# Designing an antibody Fv against a DUF370 protein

How does a binder match a surface where acidic, basic and nonpolar side chains lie side by side? Burying a polar group costs its hydration, so shape and chemistry must be solved together. This problem is posed by a site spanning helices, strands and loops on a DUF370 domain-containing protein from Chloroflexota.

Target sequence: MDQLWLGYDGLTVRYADVAVILHYHPSLDARIIRAYGRVPTNVRTIVVTGEGVYLPSSWSIDHLRQRLRYWRGARA

Starting Fv: VH: QVQLVESGGGVVQPGRSLRLSCAASGFTFRNLQMHWVRQAPGKGLEWVAVIYAYSSSKSYIESVKGRFTISRDNSKNTLYLQMNSLRVEDTAVYYCALEGFTSKYSLMNWGQGTLVTVSS VL: DVVMTQSPLSLAVTLGQPASISCRSTQSLVDSDGDIELNWFQQRPGQSPRRLIYKGSKRDSGVPDRFSGSESGTDFTLKISRVEAEDVGLYYCMQNLKLPITFGQGTKVEIK

Co-folded model of the target and the binder:
Amino acid sequence: MDQLWLGYDGLTVRYADVAVILHYHPSLDARIIRAYGRVPTNVRTIVVTGEGVYLPSSWSIDHLRQRLRYWRGARA
Amino acid sequence: QVQLVESGGGVVQPGRSLRLSCAASGFTFRNLQMHWVRQAPGKGLEWVAVIYAYSSSKSYIESVKGRFTISRDNSKNTLYLQMNSLRVEDTAVYYCALEGFTSKYSLMNWGQGTLVTVSS
Amino acid sequence: DVVMTQSPLSLAVTLGQPASISCRSTQSLVDSDGDIELNWFQQRPGQSPRRLIYKGSKRDSGVPDRFSGSESGTDFTLKISRVEAEDVGLYYCMQNLKLPITFGQGTKVEIK
């Protein structure tokens, strides 16, 4: 599967588009709102795309990093 | 360079439907949220709707909820506004506009507009 | 909803004289980055809106330096230092901090 589910209804991102994974911090709220329209409940992690889109995730940062590593390894 | 071209406007009777299109070029369409903004003749600007690139989220002004549907086709680089149950007060020039990744680019790029006239 | 109130709604100005347009919001427009989500637009007769100012005070590329924006709390001002004939048209403030995005009522600028 080429898409990573971020834990919110309908919110996926292509693995190839993921550039950076960050811990959530309230200072990022404006960026999340610009991309998603609101700050959803239980945000733990932010996925930043290569074009600079900040997407919220309810998954832990370690969980998302593990999924990204498996995807990259499976395509090597 | 960014280009946005609206089409599909016309004259329709109240209660009828119309679909507007906005053809986009000069940027990676699938990655950016898009807006519709309208302006009734001789009146001010009114935001209508937004569609986000990475979520199923859509938002509308209250007066069009349940009647208008914003959508996009990323394979055709096209934004749509399906307008059902049209009313005389929906008469306006409709613009599509680009939301950027930062406030520096937000609503910086607009199309030329397409006129929708709702009259009996 | 965030209400944006412009004044005046109509302004007749002598060529070469200054013009000032006020806009007030019902709440703070400062986002989590510390940026002010207030924009000014110009709409010349028969044309699409053109953004002049973003983040309260920053001019877009290609906008003449006779246009300036300033802010104090929830009060915002667009100034034209010396009005030219090409400045005739409608001017709108807009907030993009919260949905729904809202505009002021518009100010018509004319040459008298």

All structures and binding effects here are computed, not measured. Numbering is sequential along each chain. Binder residues are marked VH or VL, and unmarked residues belong to the target. Each variant is built on and compared with the working design, the best so far.

## 1. VH p.Ser57Tyr + VL p.Asp33Glu

VH Ser57 grazes Tyr36 and Arg38, while VL Asp33 forms a salt bridge with Arg31. The variant is a better predicted binder, and both edits are kept. VH Tyr57 rests against Gly37, and VL Glu33 adds packing to the Arg31 bridge, although VH Tyr54 leaves Val13. Greater reach may help at either position.

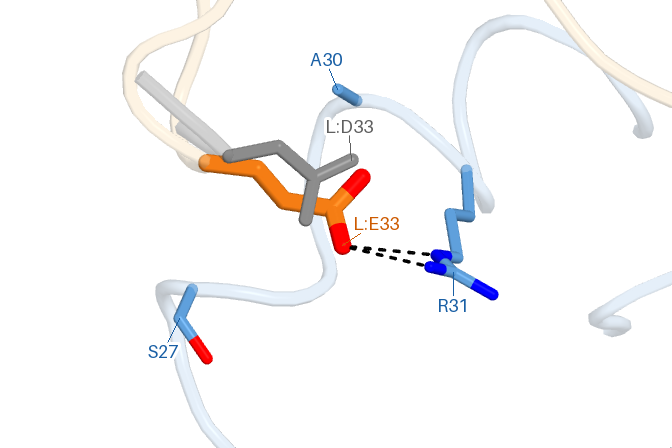
VL p.Asp33Glu near Ala30 and Arg31, with the old side chain gray, the new one orange and target residues blue. These views use one predicted model apiece and draw its polar contacts as dashes; only those that persist from model to model count as bonds in the text.

## 2. VH p.Phe101His

In CDR-H3, VH Phe101 lies against Glu51 and Val53. Computed binding hardly moves, and the edit is not kept. Histidine hydrogen-bonds to the Glu51 backbone instead, apparently an even trade.

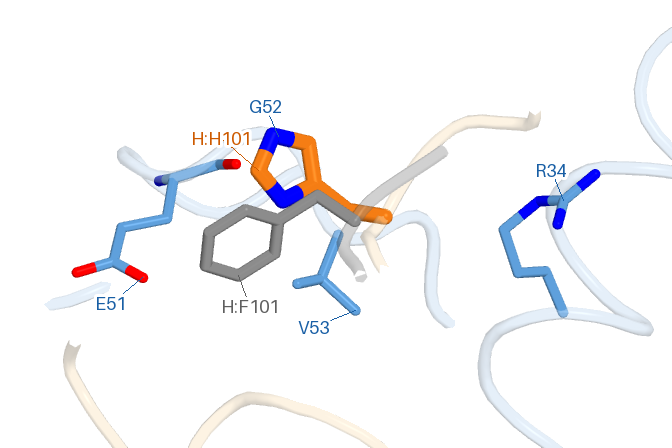
VH p.Phe101His with Arg34, Glu51, Gly52 and Val53.

## 3. VH p.Asn31Ile + VH p.Ala53Pro

VH Asn31 in CDR-H1 touches and hydrogen-bonds to Glu51; VH Ala53 in CDR-H2 has no stable contact. The modelled interaction gets much stronger, and both edits join the working design.

Isoleucine covers Glu51 and Val53, and proline meets Ala35. Nearby, VH Arg30 gains a salt bridge to Glu51, and VH Tyr54 gains packing and a backbone hydrogen bond with Ala35. Added nonpolar surface and a stiffer loop are plausible causes, but their shares cannot be separated.

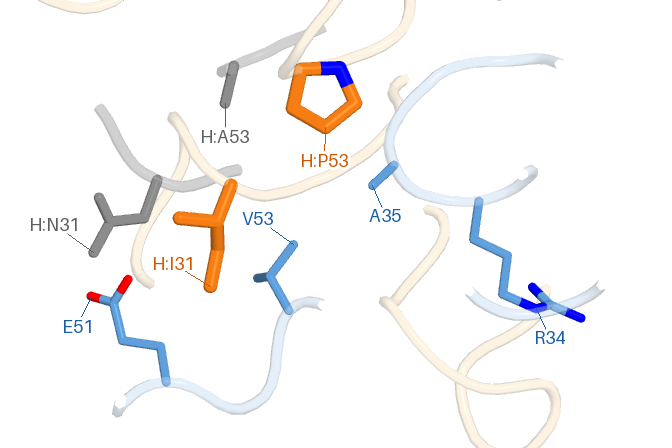
VH p.Asn31Ile + VH p.Ala53Pro with Ala35, Glu51 and Val53.

## 4. VL p.Asp31Phe

VL Asp31 in CDR-L1 sits against Ala30. The predicted effect is strongly negative, so aspartate stays. The variant cannot be placed reliably on the target. Perhaps a bulky, uncharged ring fits poorly beside this arginine-bearing helix.

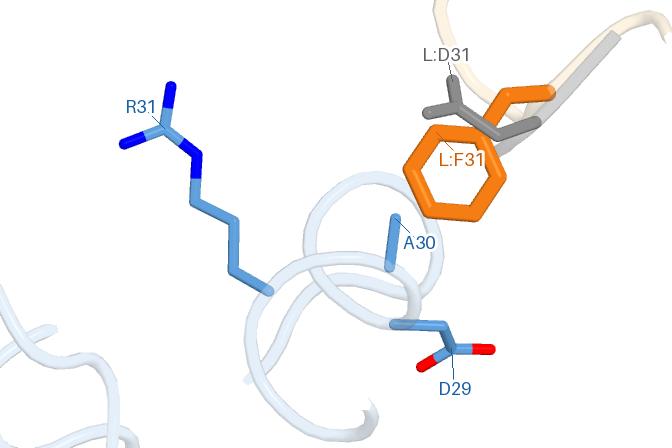
VL p.Asp31Phe superimposed on the earlier design's pose, near Asp29, Ala30 and Arg31.

## 5. VH p.Tyr52Asp + VH p.Ser103Leu

VH Tyr52 spans Arg34 through Gly37, whereas VH Ser103 only brushes Arg34. This is a far poorer predicted binder, and it is dropped. No trustworthy bound arrangement emerges. Losing the broad aromatic contact is a likely cost, though leucine may also contribute.

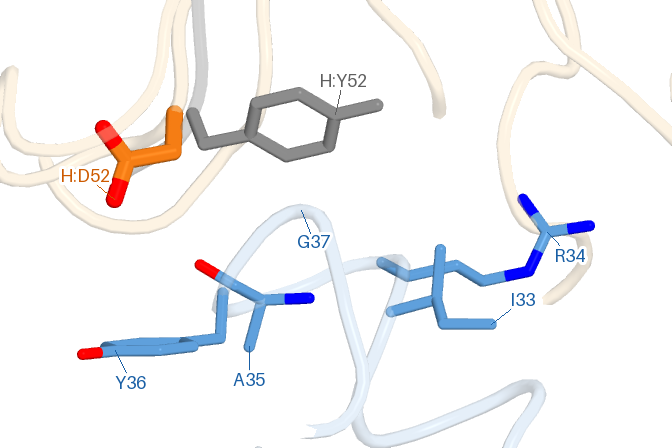
VH p.Tyr52Asp overlaid on the earlier design's pose, beside Ile33 through Gly37.

## 6. VH p.Gly100Val

VH Gly100 makes marginal contact with Arg34. Computed binding goes up, and valine is carried forward. It has no lasting target contact itself, but VH Thr102 now bonds to the Glu51 backbone and meets Gly52 and Val53, while VH Phe101 leaves Gly52. Replacing flexible glycine probably helps by shaping CDR-H3.

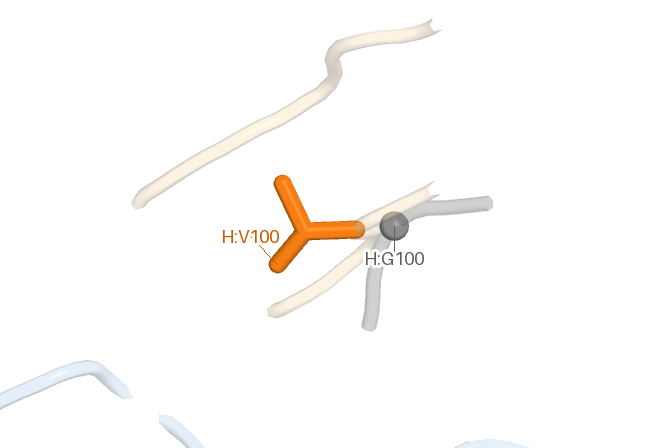
VH p.Gly100Val, with no target residue near enough to draw.

## 7. VH p.Tyr54Phe

VH Tyr54 nestles among Leu11, Ala35, Val53 and Leu55, its backbone bonded to that of Ala35. Removing its hydroxyl is computed to be very unfavorable, so tyrosine remains. Phenylalanine preserves all these contacts, and only a bond from VL Ser32 to the Asp29 backbone disappears. The contacts do not explain so large a penalty.

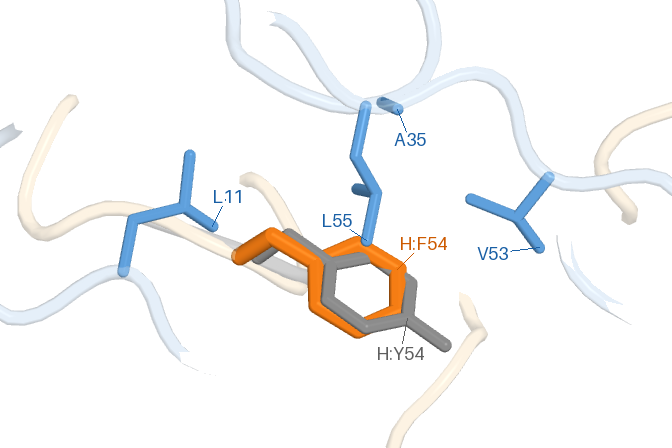
VH p.Tyr54Phe among Leu11, Ala35, Val53 and Leu55.

## 8. VH p.Ser55Ile + VH p.Tyr105Ala

VH Ser55 touches Tyr36 and hydrogen-bonds to its backbone; VH Tyr105 leans on Glu51. The modelled interaction gets much weaker, and neither edit is kept. Isoleucine contacts Leu11 and Tyr36 without the hydrogen bond, alanine falls short of Glu51, and VH Tyr52 and VH Tyr54 both lose Ala35. A displaced CDR-H2, the missing ring, or both could be responsible.

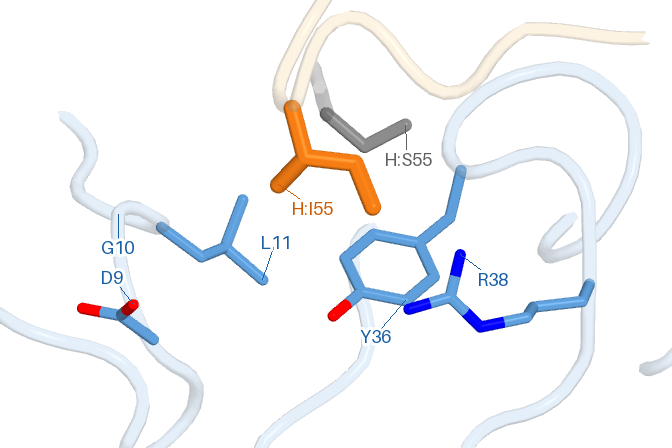
VH p.Ser55Ile near Leu11, Tyr36 and Arg38.

## 9. VH p.Tyr57Val + VL p.Asn96Thr

VH Tyr57 contacts Gly37, and VL Asn96 in CDR-L3 skims Arg34. The predicted effect is neutral, leaving the working design unchanged. Valine still reaches Gly37, while threonine has no consistent partner, suggesting that neither original side chain is essential.

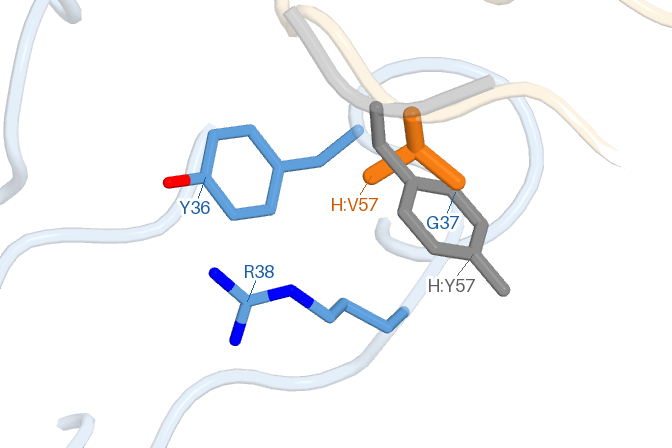
VH p.Tyr57Val beside Tyr36, Gly37 and Arg38.

## 10. VH p.Glu99Met

VH Glu99 forms a salt bridge with Arg34. Computed binding goes down, so glutamate is retained. Methionine finds no stable contact, and VH Thr102 and VH Ser103 lose their bonds to the Glu51 and Gly52 backbone. New links from VL Glu33 to Arg34 and VH Lys104 to Gly50 apparently cannot compensate. The acid may both pair with arginine and position its own loop.

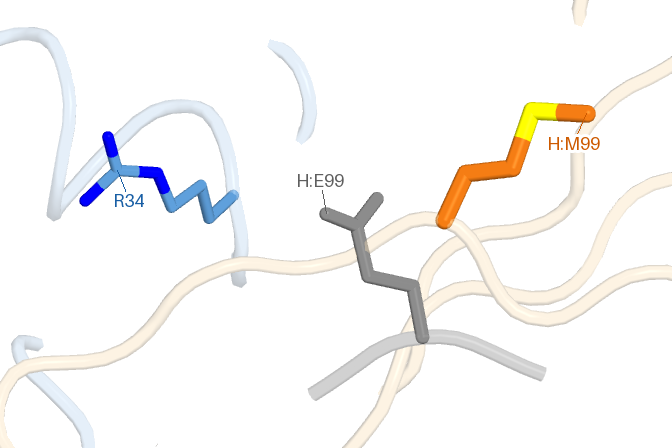
VH p.Glu99Met beside Arg34.

## 11. VL p.Asn96Asp

VL Asn96 lies at the fringe of Arg34. The modelled interaction is about as strong as before, and asparagine stays. Aspartate also only grazes Arg34, so its charge is probably too poorly placed to help.

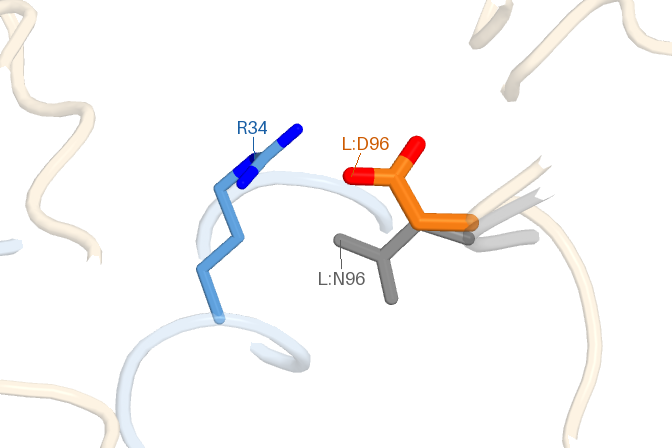
VL p.Asn96Asp near Arg34.

## 12. VH p.Phe101Gln + VL p.Leu99Val

VH Phe101 now rests on Arg34, and VL Leu99 has no regular target contact. The pair is computed to be favorable and is adopted. Glutamine still meets Arg34, and valine remains without a partner. VH Tyr52 loses Arg34 and Ala35, but VL Lys55 no longer sits near the like-charged Arg34. Reduced repulsion may explain the gain, which cannot be assigned to either edit.

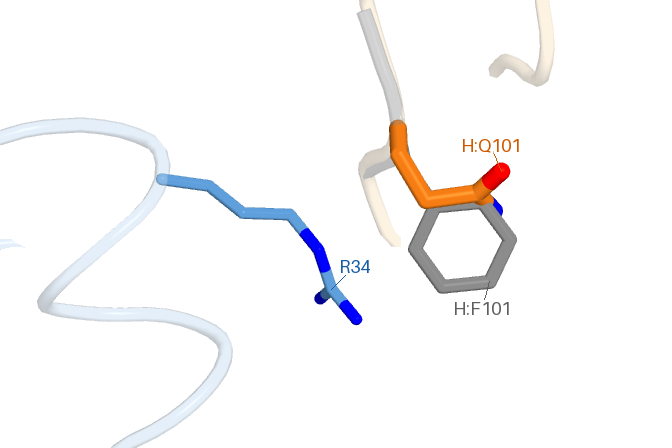
VH p.Phe101Gln next to Arg34.

## 13. VH p.Arg30Asn + VH p.Tyr52Phe

VH Arg30 forms salt bridges with Asp17 and Glu51 despite nearby Arg14; VH Tyr52 covers Tyr36 and Gly37. The result is a poorer predicted binder, which is set aside. Phenylalanine keeps the packing, asparagine holds nothing steadily, and VL Lys55 again approaches Arg34. The lost bridges seem the likeliest cause, although the missing hydroxyl may matter too.

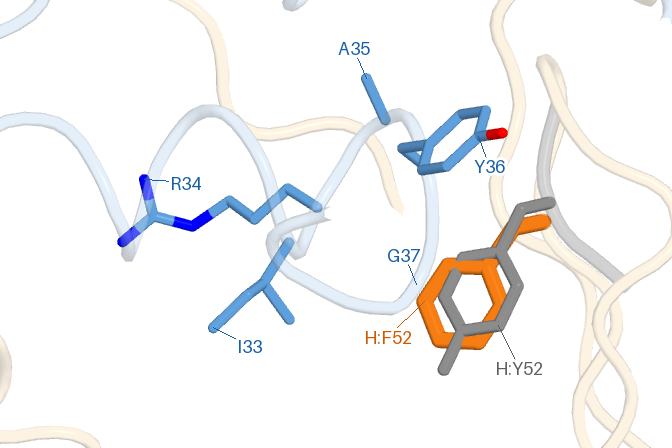
VH p.Tyr52Phe alongside Ile33 through Gly37.

## 14. VL p.Ser32Tyr

VL Ser32 touches Ser27 and hydrogen-bonds to the backbone of Ser27, Asp29 and Ala30. The predicted effect is negative, and serine stays. Tyrosine lies against Ser27 and Asp29 without those bonds, and packing alone seems insufficient to replace them.

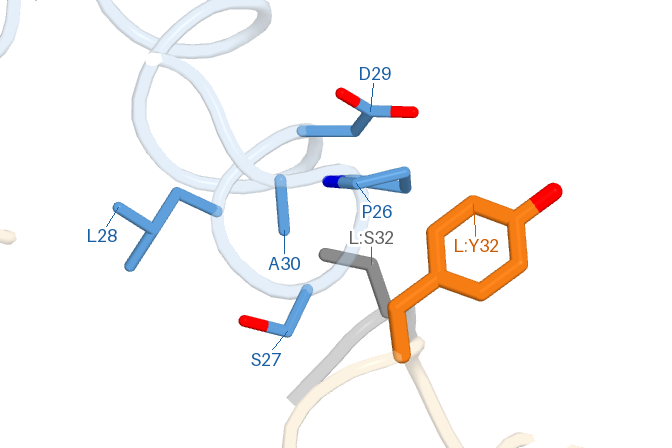
VL p.Ser32Tyr beside Pro26 through Ala30.

## 15. VL p.Ser32Arg

The same serine, with its backbone bonds, becomes arginine. Computed binding is essentially level, so the working design stands. Arginine also trades the bonds for packing against Ser27 and Asp29, but it adds a salt bridge to Asp29, while VL Glu33 reaches Leu28. These gains plausibly supply the compensation that tyrosine lacks.

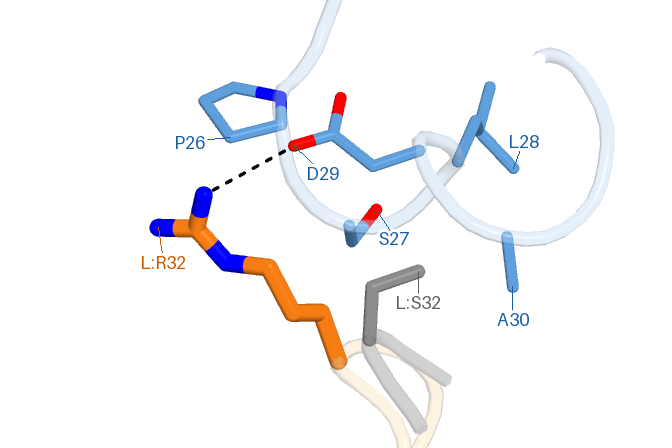
VL p.Ser32Arg beside Pro26 through Ala30.

## 16. VH p.Tyr54Val + VH p.Tyr105Phe

VH Tyr54 occupies the patch of Leu11, Ala35, Val53 and Leu55, and VH Tyr105 contacts Glu51. Computed binding goes down sharply, and both edits are discarded. Valine keeps Ala35 and Leu55 and adds Tyr36, but misses Leu11 and Val53. Phenylalanine loses Glu51, and VH Thr102 and VH Ser103 lose their bonds to the target backbone. Both loops appear to suffer, and neither edit is isolated.

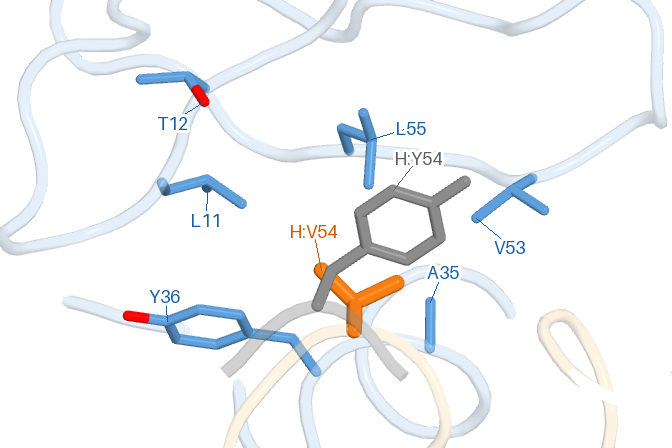
VH p.Tyr54Val with Leu11, Ala35, Tyr36, Val53 and Leu55.

## The final design and its lessons

The best design is variant 12, a far better predicted binder than the start. It carries p.Asn31Ile + p.Ala53Pro + p.Ser57Tyr + p.Gly100Val + p.Phe101Gln in VH and p.Asp33Glu + p.Leu99Val in VL.

Final Fv: VH: QVQLVESGGGVVQPGRSLRLSCAASGFTFRILQMHWVRQAPGKGLEWVAVIYPYSSYKSYIESVKGRFTISRDNSKNTLYLQMNSLRVEDTAVYYCALEVQTSKYSLMNWGQGTLVTVSS VL: DVVMTQSPLSLAVTLGQPASISCRSTQSLVDSEGDIELNWFQQRPGQSPRRLIYKGSKRDSGVPDRFSGSESGTDFTLKISRVEAEDVGLYYCMQNLKVPITFGQGTKVEIK

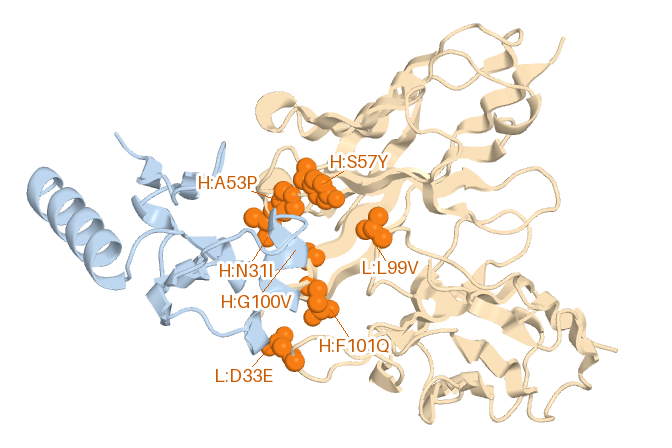
The final complex, with the target pale blue, the binder pale orange and side chains changed from the start as orange spheres.

The predictions favor well-placed acids facing the target's helical arginines: VL Glu33 at Arg31, and VL Asp31 and VL Glu37 at Arg34. VH Glu99 is also preferred to methionine, although its bridge is absent from the final model. Opposite Asp17 and Glu51, the basic VH Arg30 appears useful.

For the nonpolar patch, they favor tyrosine at VH 54, supported by the pairing of VH Ile31 and VH Pro53, with VH Tyr52 over Tyr36 and Gly37. Exposed target backbone suits small hydroxyl residues at VL 32, VH 55 and VH 102, and valine at VH 100 seems to help indirectly. VH 57, VH 101 and VL 96 tolerate some variety.

The predictions argue against aromatic bulk at VL 31 or VL 32, against trimming VH Tyr54 even by its hydroxyl, and against giving up hydrogen bonds to the target backbone for packing alone.